The starting design is an 87-residue helical minibinder, and modeling cannot place it reliably anywhere on its target, a Paenibacillaceae protein containing a CdiA C-terminal tRNA nuclease domain.

Target sequence: MKEREIGLDLEQQGKLGKIVRDPQGDGGAEFIDTTSGVKWDVKSFVSYPNGHTSPKKGAFTVENGMRAINKELDKNYNVIVDKRDMIPEHVEQLKEAIEKAGISSRVIWYP

Starting binder: SREERELLRRIREDLQEIEREAEKGVDEELEAWVYQFGRDQGERAEKLVSDREVVELLRELAAAPPGEVLALARRLREAAERAERAQ

Here is the predicted structure of the unmutated complex.
């Protein structure tokens, strides 16, 4: 449900074309952009879950964020990164890693 | 200051947990956690912590190879304890 709201908001902003739900069930993407034929999936990262204010075991790291993104790219999906629960420093670090990996054109940020 | 004391306490407490995990062996997940810890808390400490040893050890921990993690974490926890008491 929240992924649908993200996709529709990006469509309304003009950052995606007309989206529909991917009719493929298990292992499918979240959306298809019908203008381009590109499939998109949403990754929502949380810097400090459970009310924490510092890094904890199992929380966001740049390494686990990149791993999650690359898993989707390996399926030939593009990725929407939901940054609403990330601290700015983690957003900057992940953007830097994405740029160094040469995959910036396959990632868009929400908001 | 109160903010400095609170940051030093959090650093000390988190290092106790990192040490417990490092005693079991340093895998890729712990390396990533230690890196993120050193980077995040190092940036905060540069702004808030007057003790230069704590700041330098946070930088060293962020760059530590796996074999050095436990020893550096212990040194940093002890330095944070001393800096906390000096507040």

All structures and outcomes here are computed, not measured. Each trial mutates the template, meaning the best design so far. Residues belong to the binder unless identified as the target's.

When Gln41→Met and Glu43→Leu are modeled in the first trial, the predicted complex is greatly stabilized. The binder now has a definite seat, with Met41 against target Ser54 and Leu43 against target Glu89, both from helix 2. Glutamate at 43 would probably repel that acidic neighbor, although the two mutations cannot be credited separately. This variant becomes the template.

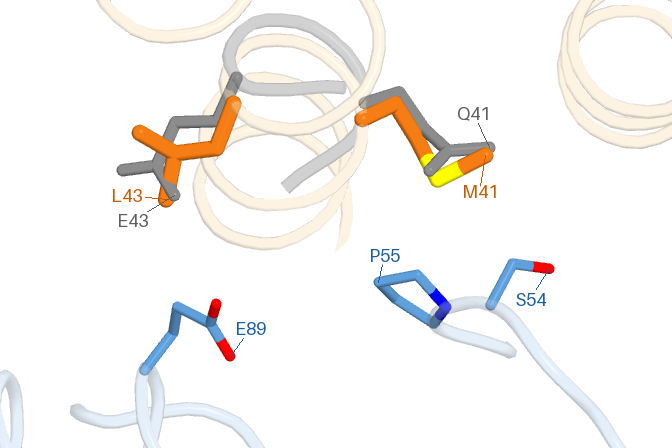
Gln41→Met and Glu43→Leu near target Ser54, Pro55 and Glu89, with old side chains gray, new ones orange and target residues blue. Dashes in these pictures mark polar contacts in a single prediction; the text counts only contacts that most of the models share.

The Asp14→Glu, Asp40→Asn variant is predicted to perform far worse than the template. Asp14, on helix 1, hydrogen-bonds to target Ser54 and forms a salt bridge with target Lys56. Asp40, on helix 2, hydrogen-bonds to target Tyr48 and His90. Lengthening one acid and neutralizing the other look conservative, yet together they leave no reliable binding mode.

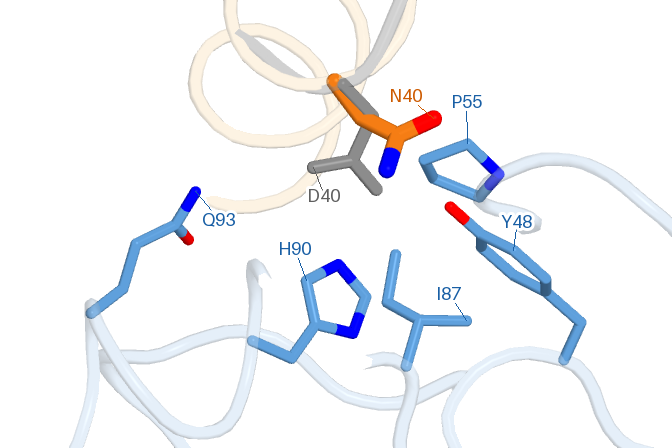
Asp40→Asn overlaid on the template pose, near target Tyr48, Pro55 and His90.

The prediction for Arg20→Glu with Asp40→Gln is a probable large loss in affinity. The binder cannot be placed with confidence. Arg20, on helix 1, has no lasting target contact, so suspicion falls on Gln40, whose longer, neutral side chain may fit poorly between target Tyr48 and His90.

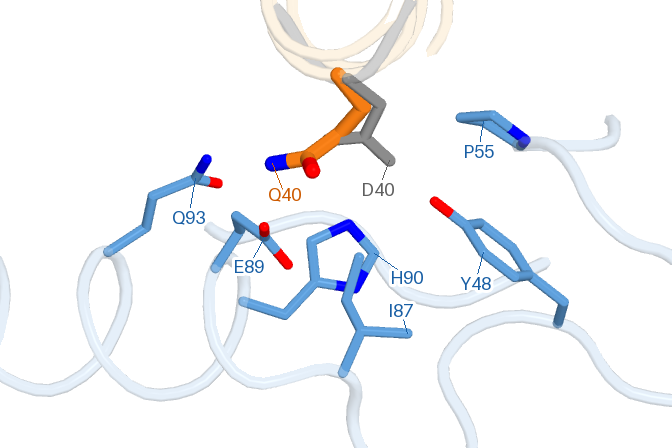
Asp40→Gln overlaid on the template pose, near target Tyr48, Pro55 and His90.

If Asp14→Asn and Arg44→Tyr go ahead, the template is expected to remain much the better binder. Arg44, on helix 2, hydrogen-bonds to target Tyr48 and the backbone of target Thr53. A rigid ring is unlikely to reproduce that reach, and Asn14 has no charge to offer target Lys56. Either could explain why the variant finds no settled position.

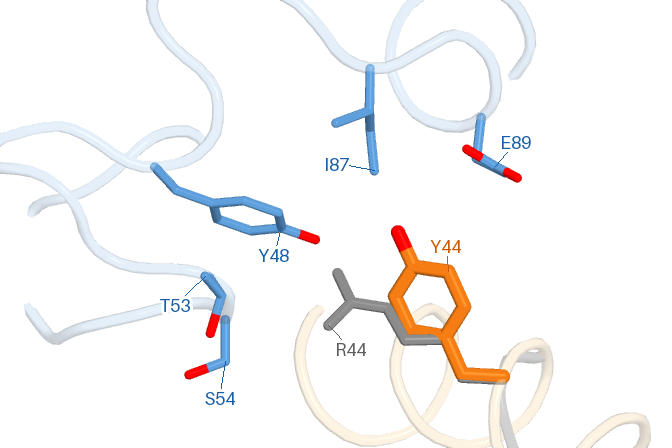
Arg44→Tyr overlaid on the template pose, near target Tyr48, Thr53 and Ser54.

The model suggests that Arg10→Leu with Asp14→Thr leaves affinity lower than before. Leu10, on helix 1, still rests on target Ser54 and removes a positive charge from beside target Lys56. Thr14 hydrogen-bonds to that lysine but gives up the salt bridge and the bond to the serine, while Glu21 and Trp33 lose some packing on the same loop. These losses apparently outweigh any relief of repulsion.

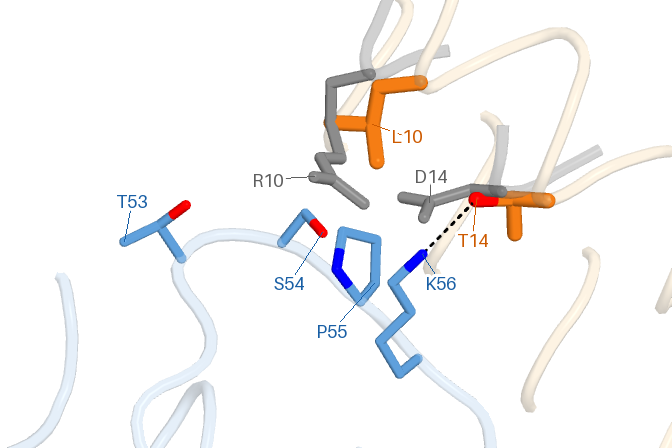
Arg10→Leu and Asp14→Thr beside target Thr53, Ser54, Pro55 and Lys56.

With the template as the baseline, Glu29→Ser with Gln36→Met lowers predicted affinity. Gln36, on helix 2, hydrogen-bonds to target His90, Gln93 and the Val62 backbone. Methionine lies against target Pro55, Ala59, Thr61 and His90 but cannot replace those bonds, which is the likely cost. Ser29 meets target Lys57, whereas Glu29 only grazes target Gly58. Neither mutation is kept.

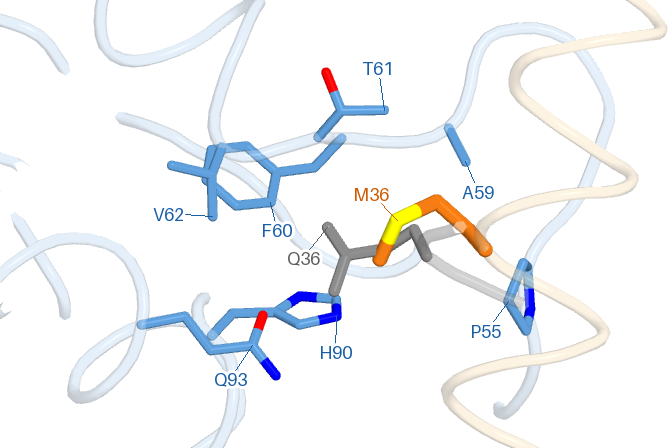
Gln36→Met among target Pro55, Thr61, Val62, His90 and Gln93.

When Leu30→Thr and Trp33→Met are modeled, the predicted complex is stabilized. Both lie on helix 2, where position 30 has no persistent target contact before or after. Met33 keeps tryptophan's packing against target Lys56 and Lys57 but loses its packing and backbone hydrogen bond with target Pro55.

Elsewhere, Arg39 gains contact with target Val62 and a salt bridge to target Glu63, Glu28 no longer sits close to that like charge, and Arg10 and Glu21 lose some packing. A smaller residue at 33 may let the helix settle more favorably, though Thr30 could contribute. Both mutations enter the template.

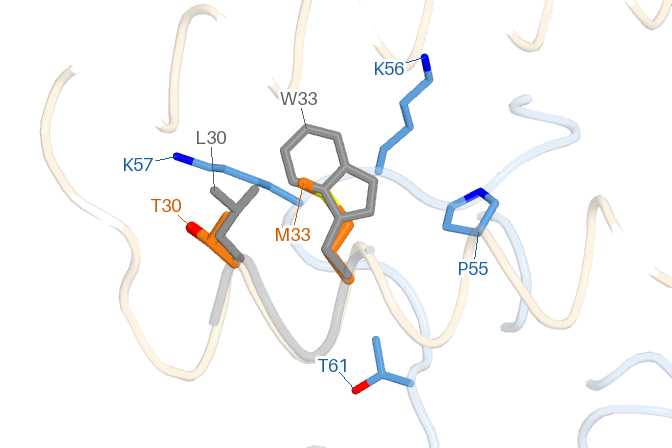
Trp33→Met and Leu30→Thr, shown with target Pro55, Lys56, Lys57 and Thr61.

The Ala32→Gly, Arg39→Lys variant is predicted to perform worse than the template. On helix 2, Ala32 fits against target Thr61 and Glu63, which glycine scarcely reaches. Lys39 keeps its charge but loses the salt bridge to target Glu63 and only brushes target Val62 and Gln93. Both contacts loosen, and glycine may also weaken the helix.

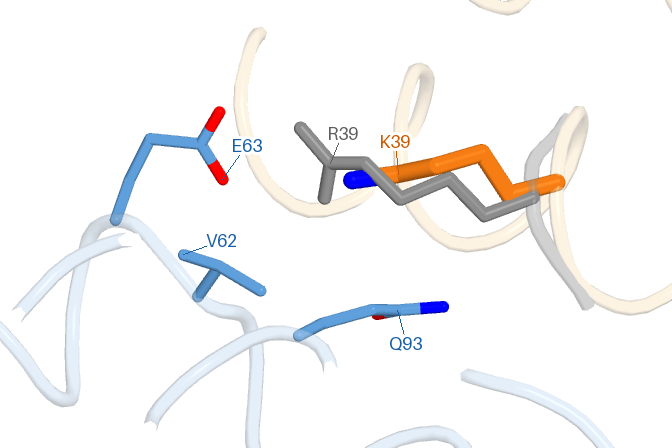
Arg39→Lys near target Val62, Glu63 and Gln93.

For Ala32→Lys with Arg44→Ser, the model points to a probable large loss in affinity. No dependable arrangement emerges. Lysine may be too large for alanine's place against target Thr61 and Glu63, and serine is presumably too short to make arginine's bonds to target Tyr48 and Thr53.

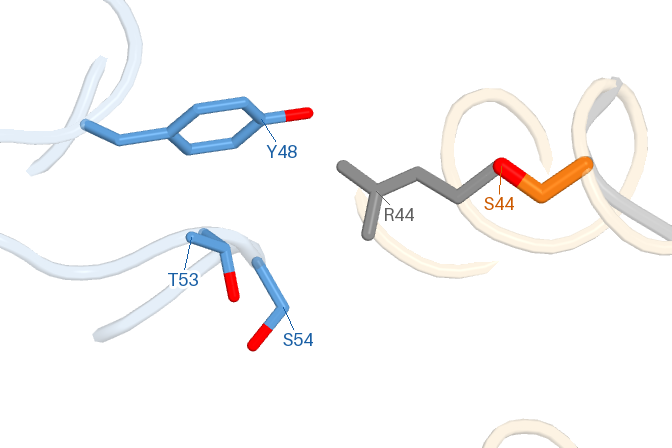
Arg44→Ser overlaid on the template pose, near target Tyr48, Thr53 and Ser54.

If Arg10→Asp and Tyr35→Asn go ahead, the template is expected to be roughly matched as a binder. Arg10 hydrogen-bonds to target Thr53 in this template, whereas Asp10 holds no contact, and Arg39 loses its packing with target Val62. Position 35, on helix 2, only skims target Glu63 with either residue. Both positions appear tolerant, and the template stands.

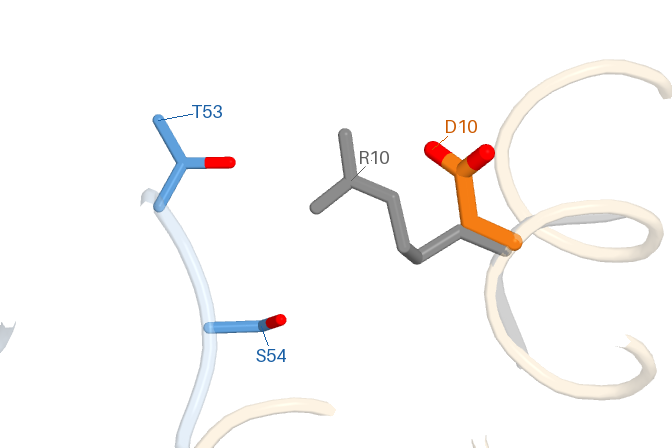
Arg10→Asp near target Thr53 and Ser54.

The model suggests that Glu17→Asp with Ala32→Ile leaves affinity far lower than before. The binder's placement becomes uncertain. Glu17, on helix 1, forms a salt bridge with target Lys56 that a shorter acid may miss, while branched isoleucine may crowd target Thr61 and Glu63.

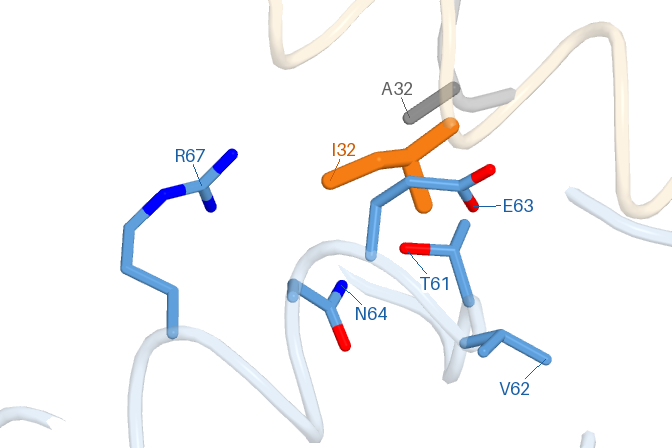
Ala32→Ile overlaid on the template pose, near target Thr61, Val62 and Glu63.

Relative to the template, Met33→Ser with Tyr35→Arg lowers predicted affinity. Arg35 gains a salt bridge to target Glu63, but Ser33 hardly reaches target Lys56 and Lys57, and Arg39 slips off target Val62. The new charge pair seemingly cannot repay the lost packing.

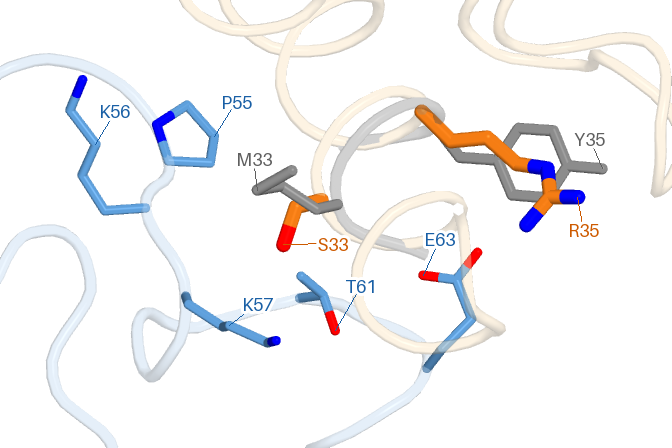
Met33→Ser and Tyr35→Arg near target Lys56, Lys57, Thr61 and Glu63.

When Glu31→Leu and Met33→Ile are modeled, the predicted complex is stabilized. Ile33 lies against target Lys56 and Lys57 as methionine does, and position 31, also on helix 2, makes no sustained target contact either way. The contacts therefore do not explain the gain, though a less flexible nonpolar group may suit the lysines' hydrocarbon stems. Both mutations join the template.

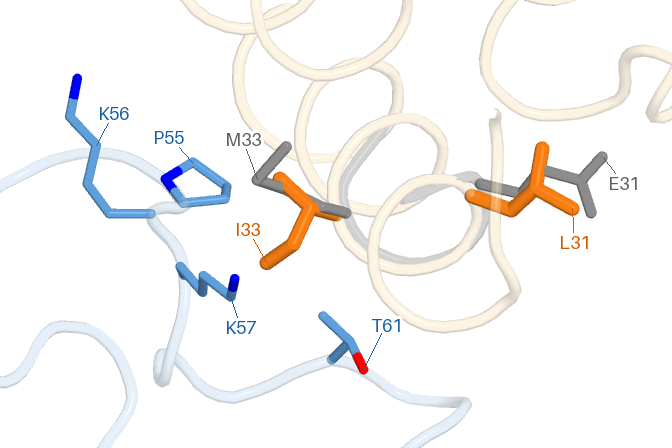
Met33→Ile and Glu31→Leu, shown with target Pro55, Lys56, Lys57 and Thr61.

The Arg10→Gln, Asp14→Ser variant is predicted to perform far worse than the template. The binder adopts a different pose, in which Ser14 just grazes target His52 and Gln10 has no regular partner. Arg10 makes only glancing contacts in this template, so the likelier cause is losing the hold of Asp14 on target Ser54 and Lys56.

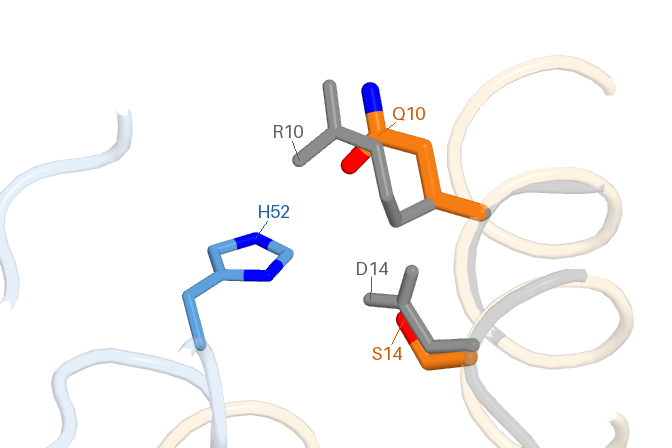
Asp14→Ser and Arg10→Gln with target His52, the template binder overlaid on the variant's pose.

The prediction for Phe37→Tyr with Arg44→Phe is a probable steep fall in affinity. Phe37, on helix 2, rests on target Pro55, a nonpolar contact where an added hydroxyl may be unwelcome. The Phe44 ring cannot make arginine's hydrogen bonds to target Tyr48 and Thr53. With both mutations, the model finds no convincing fit.

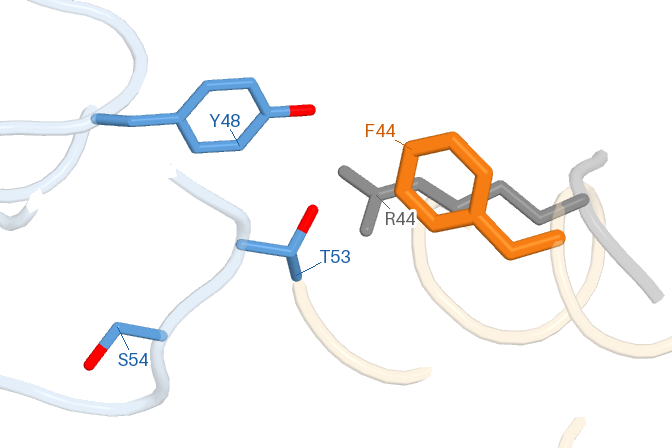
Arg44→Phe near target Tyr48, Thr53 and Ser54.

If Ala32→Arg and Phe37→Met go ahead, the template is expected to remain the better binder by far. The variant has no well-defined position. Arginine again brings bulk against target Thr61 and Glu63, and any attraction to the glutamate appears insufficient. Removing the aromatic ring from target Pro55 may add to the cost.

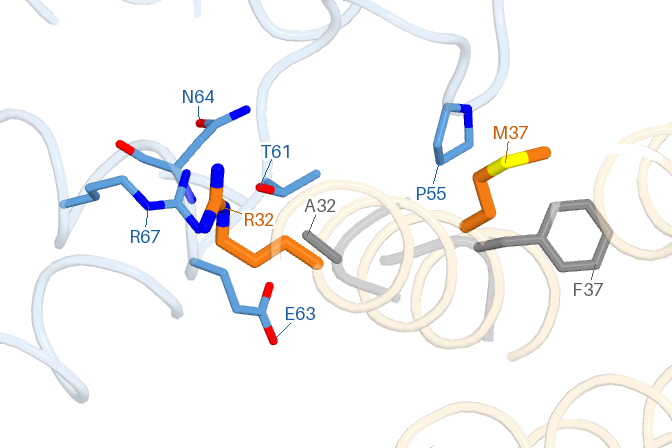
Ala32→Arg and Phe37→Met overlaid on the template pose, near target Pro55, Thr61 and Glu63.

The model suggests that Ile33→Tyr with Asp40→Met leaves affinity much lower than before. The binder no longer docks reliably. Methionine cannot reproduce the hydrogen bonds from Asp40 to target Tyr48 and His90. Tyrosine may also fit poorly against target Lys56 and Lys57, but an earlier template accommodates tryptophan there, making position 40 the stronger suspect.

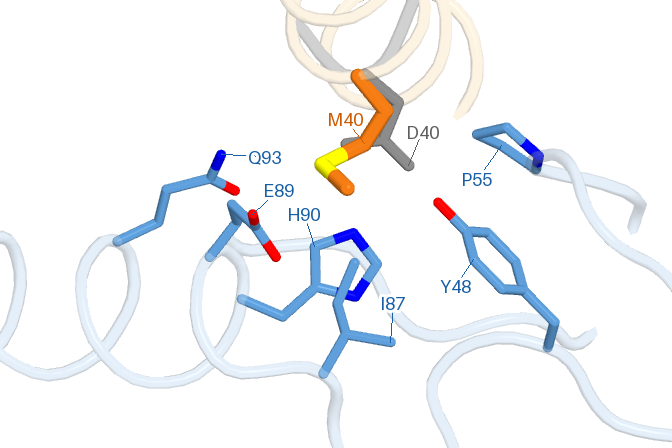
Asp40→Met overlaid on the template pose, near target Tyr48, Pro55 and His90.

With the template as the baseline, Glu21→Tyr with Glu29→Asp sharply lowers predicted affinity. In this template Glu29, on helix 2, lies against target Lys57, which Glu21 brushes from helix 1. Shortening one acid and removing the other may weaken attraction to that lysine, but such modest contacts do not fully explain why the binder loses its defined seat.

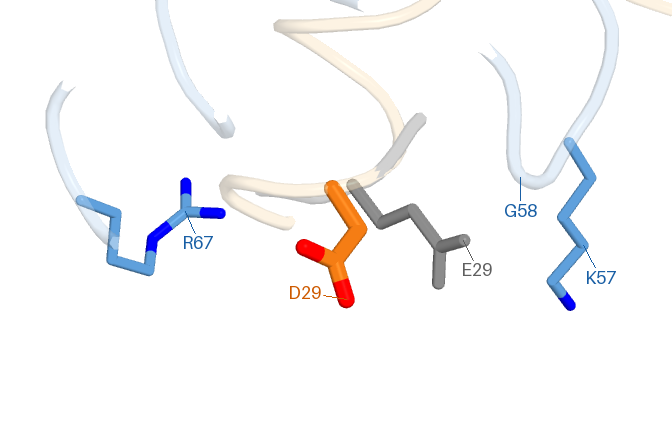
Glu29→Asp overlaid on the template pose, near target Lys57, Gly58 and Arg67.

When Asp14→Thr and Gln36→His are modeled, the predicted complex is greatly destabilized. No trustworthy pose remains. Threonine removes a salt bridge to target Lys56, and histidine probably cannot match glutamine's bonds to target Val62, His90 and Gln93. An earlier variant with Thr14 stays docked, which implicates His36, although the template and partner mutation differ.

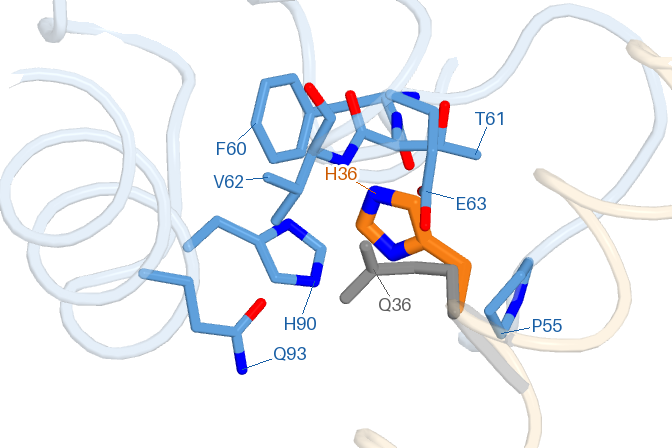
Gln36→His overlaid on the template pose, near target Thr61, Val62, His90 and Gln93.

The best design of the series carries Leu30→Thr, Glu31→Leu, Trp33→Ile, Gln41→Met and Glu43→Leu. It ranks far above the start and has a confidently predicted interface.

Final binder: SREERELLRRIREDLQEIEREAEKGVDEETLAIVYQFGRDMGLRAEKLVSDREVVELLRELAAAPPGEVLALARRLREAAERAERAQ

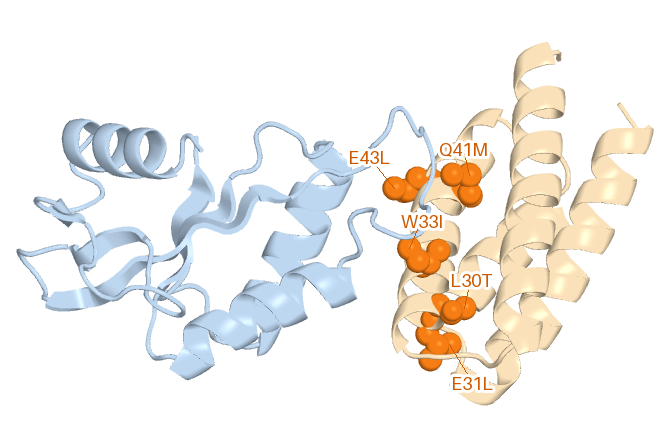
The whole final complex, with the target pale blue, the binder pale orange and side chains that differ from the start as orange spheres.

The predictions favor a binder that lays helix 2 across the target's Thr53–Thr61 loop and neighboring helices. Because the mutations come in pairs, each positional preference is an inference. The polar center appears to need Gln36 for target Val62, His90 and Gln93, Asp40 for target Tyr48 and His90, and Arg44 for target Tyr48 and Thr53. Complementary charges flank it, with Asp14 and Glu17 reaching from helix 1 to target Lys56, and Arg39 pairing with target Glu63.

Around these, the favored packing comes from a small alanine at 32, a medium-sized nonpolar residue such as isoleucine at 33, phenylalanine at 37, methionine at 41, and leucine in place of an acid at 43, beside target Glu89. Glu21 and Glu29 are best retained near target Lys57, while positions 10 and 35 allow more freedom. The predictions disfavor bulk or glycine at 32, a small polar residue at 33, and every tested replacement at 14, 36, 40 and 44, even those that look chemically conservative.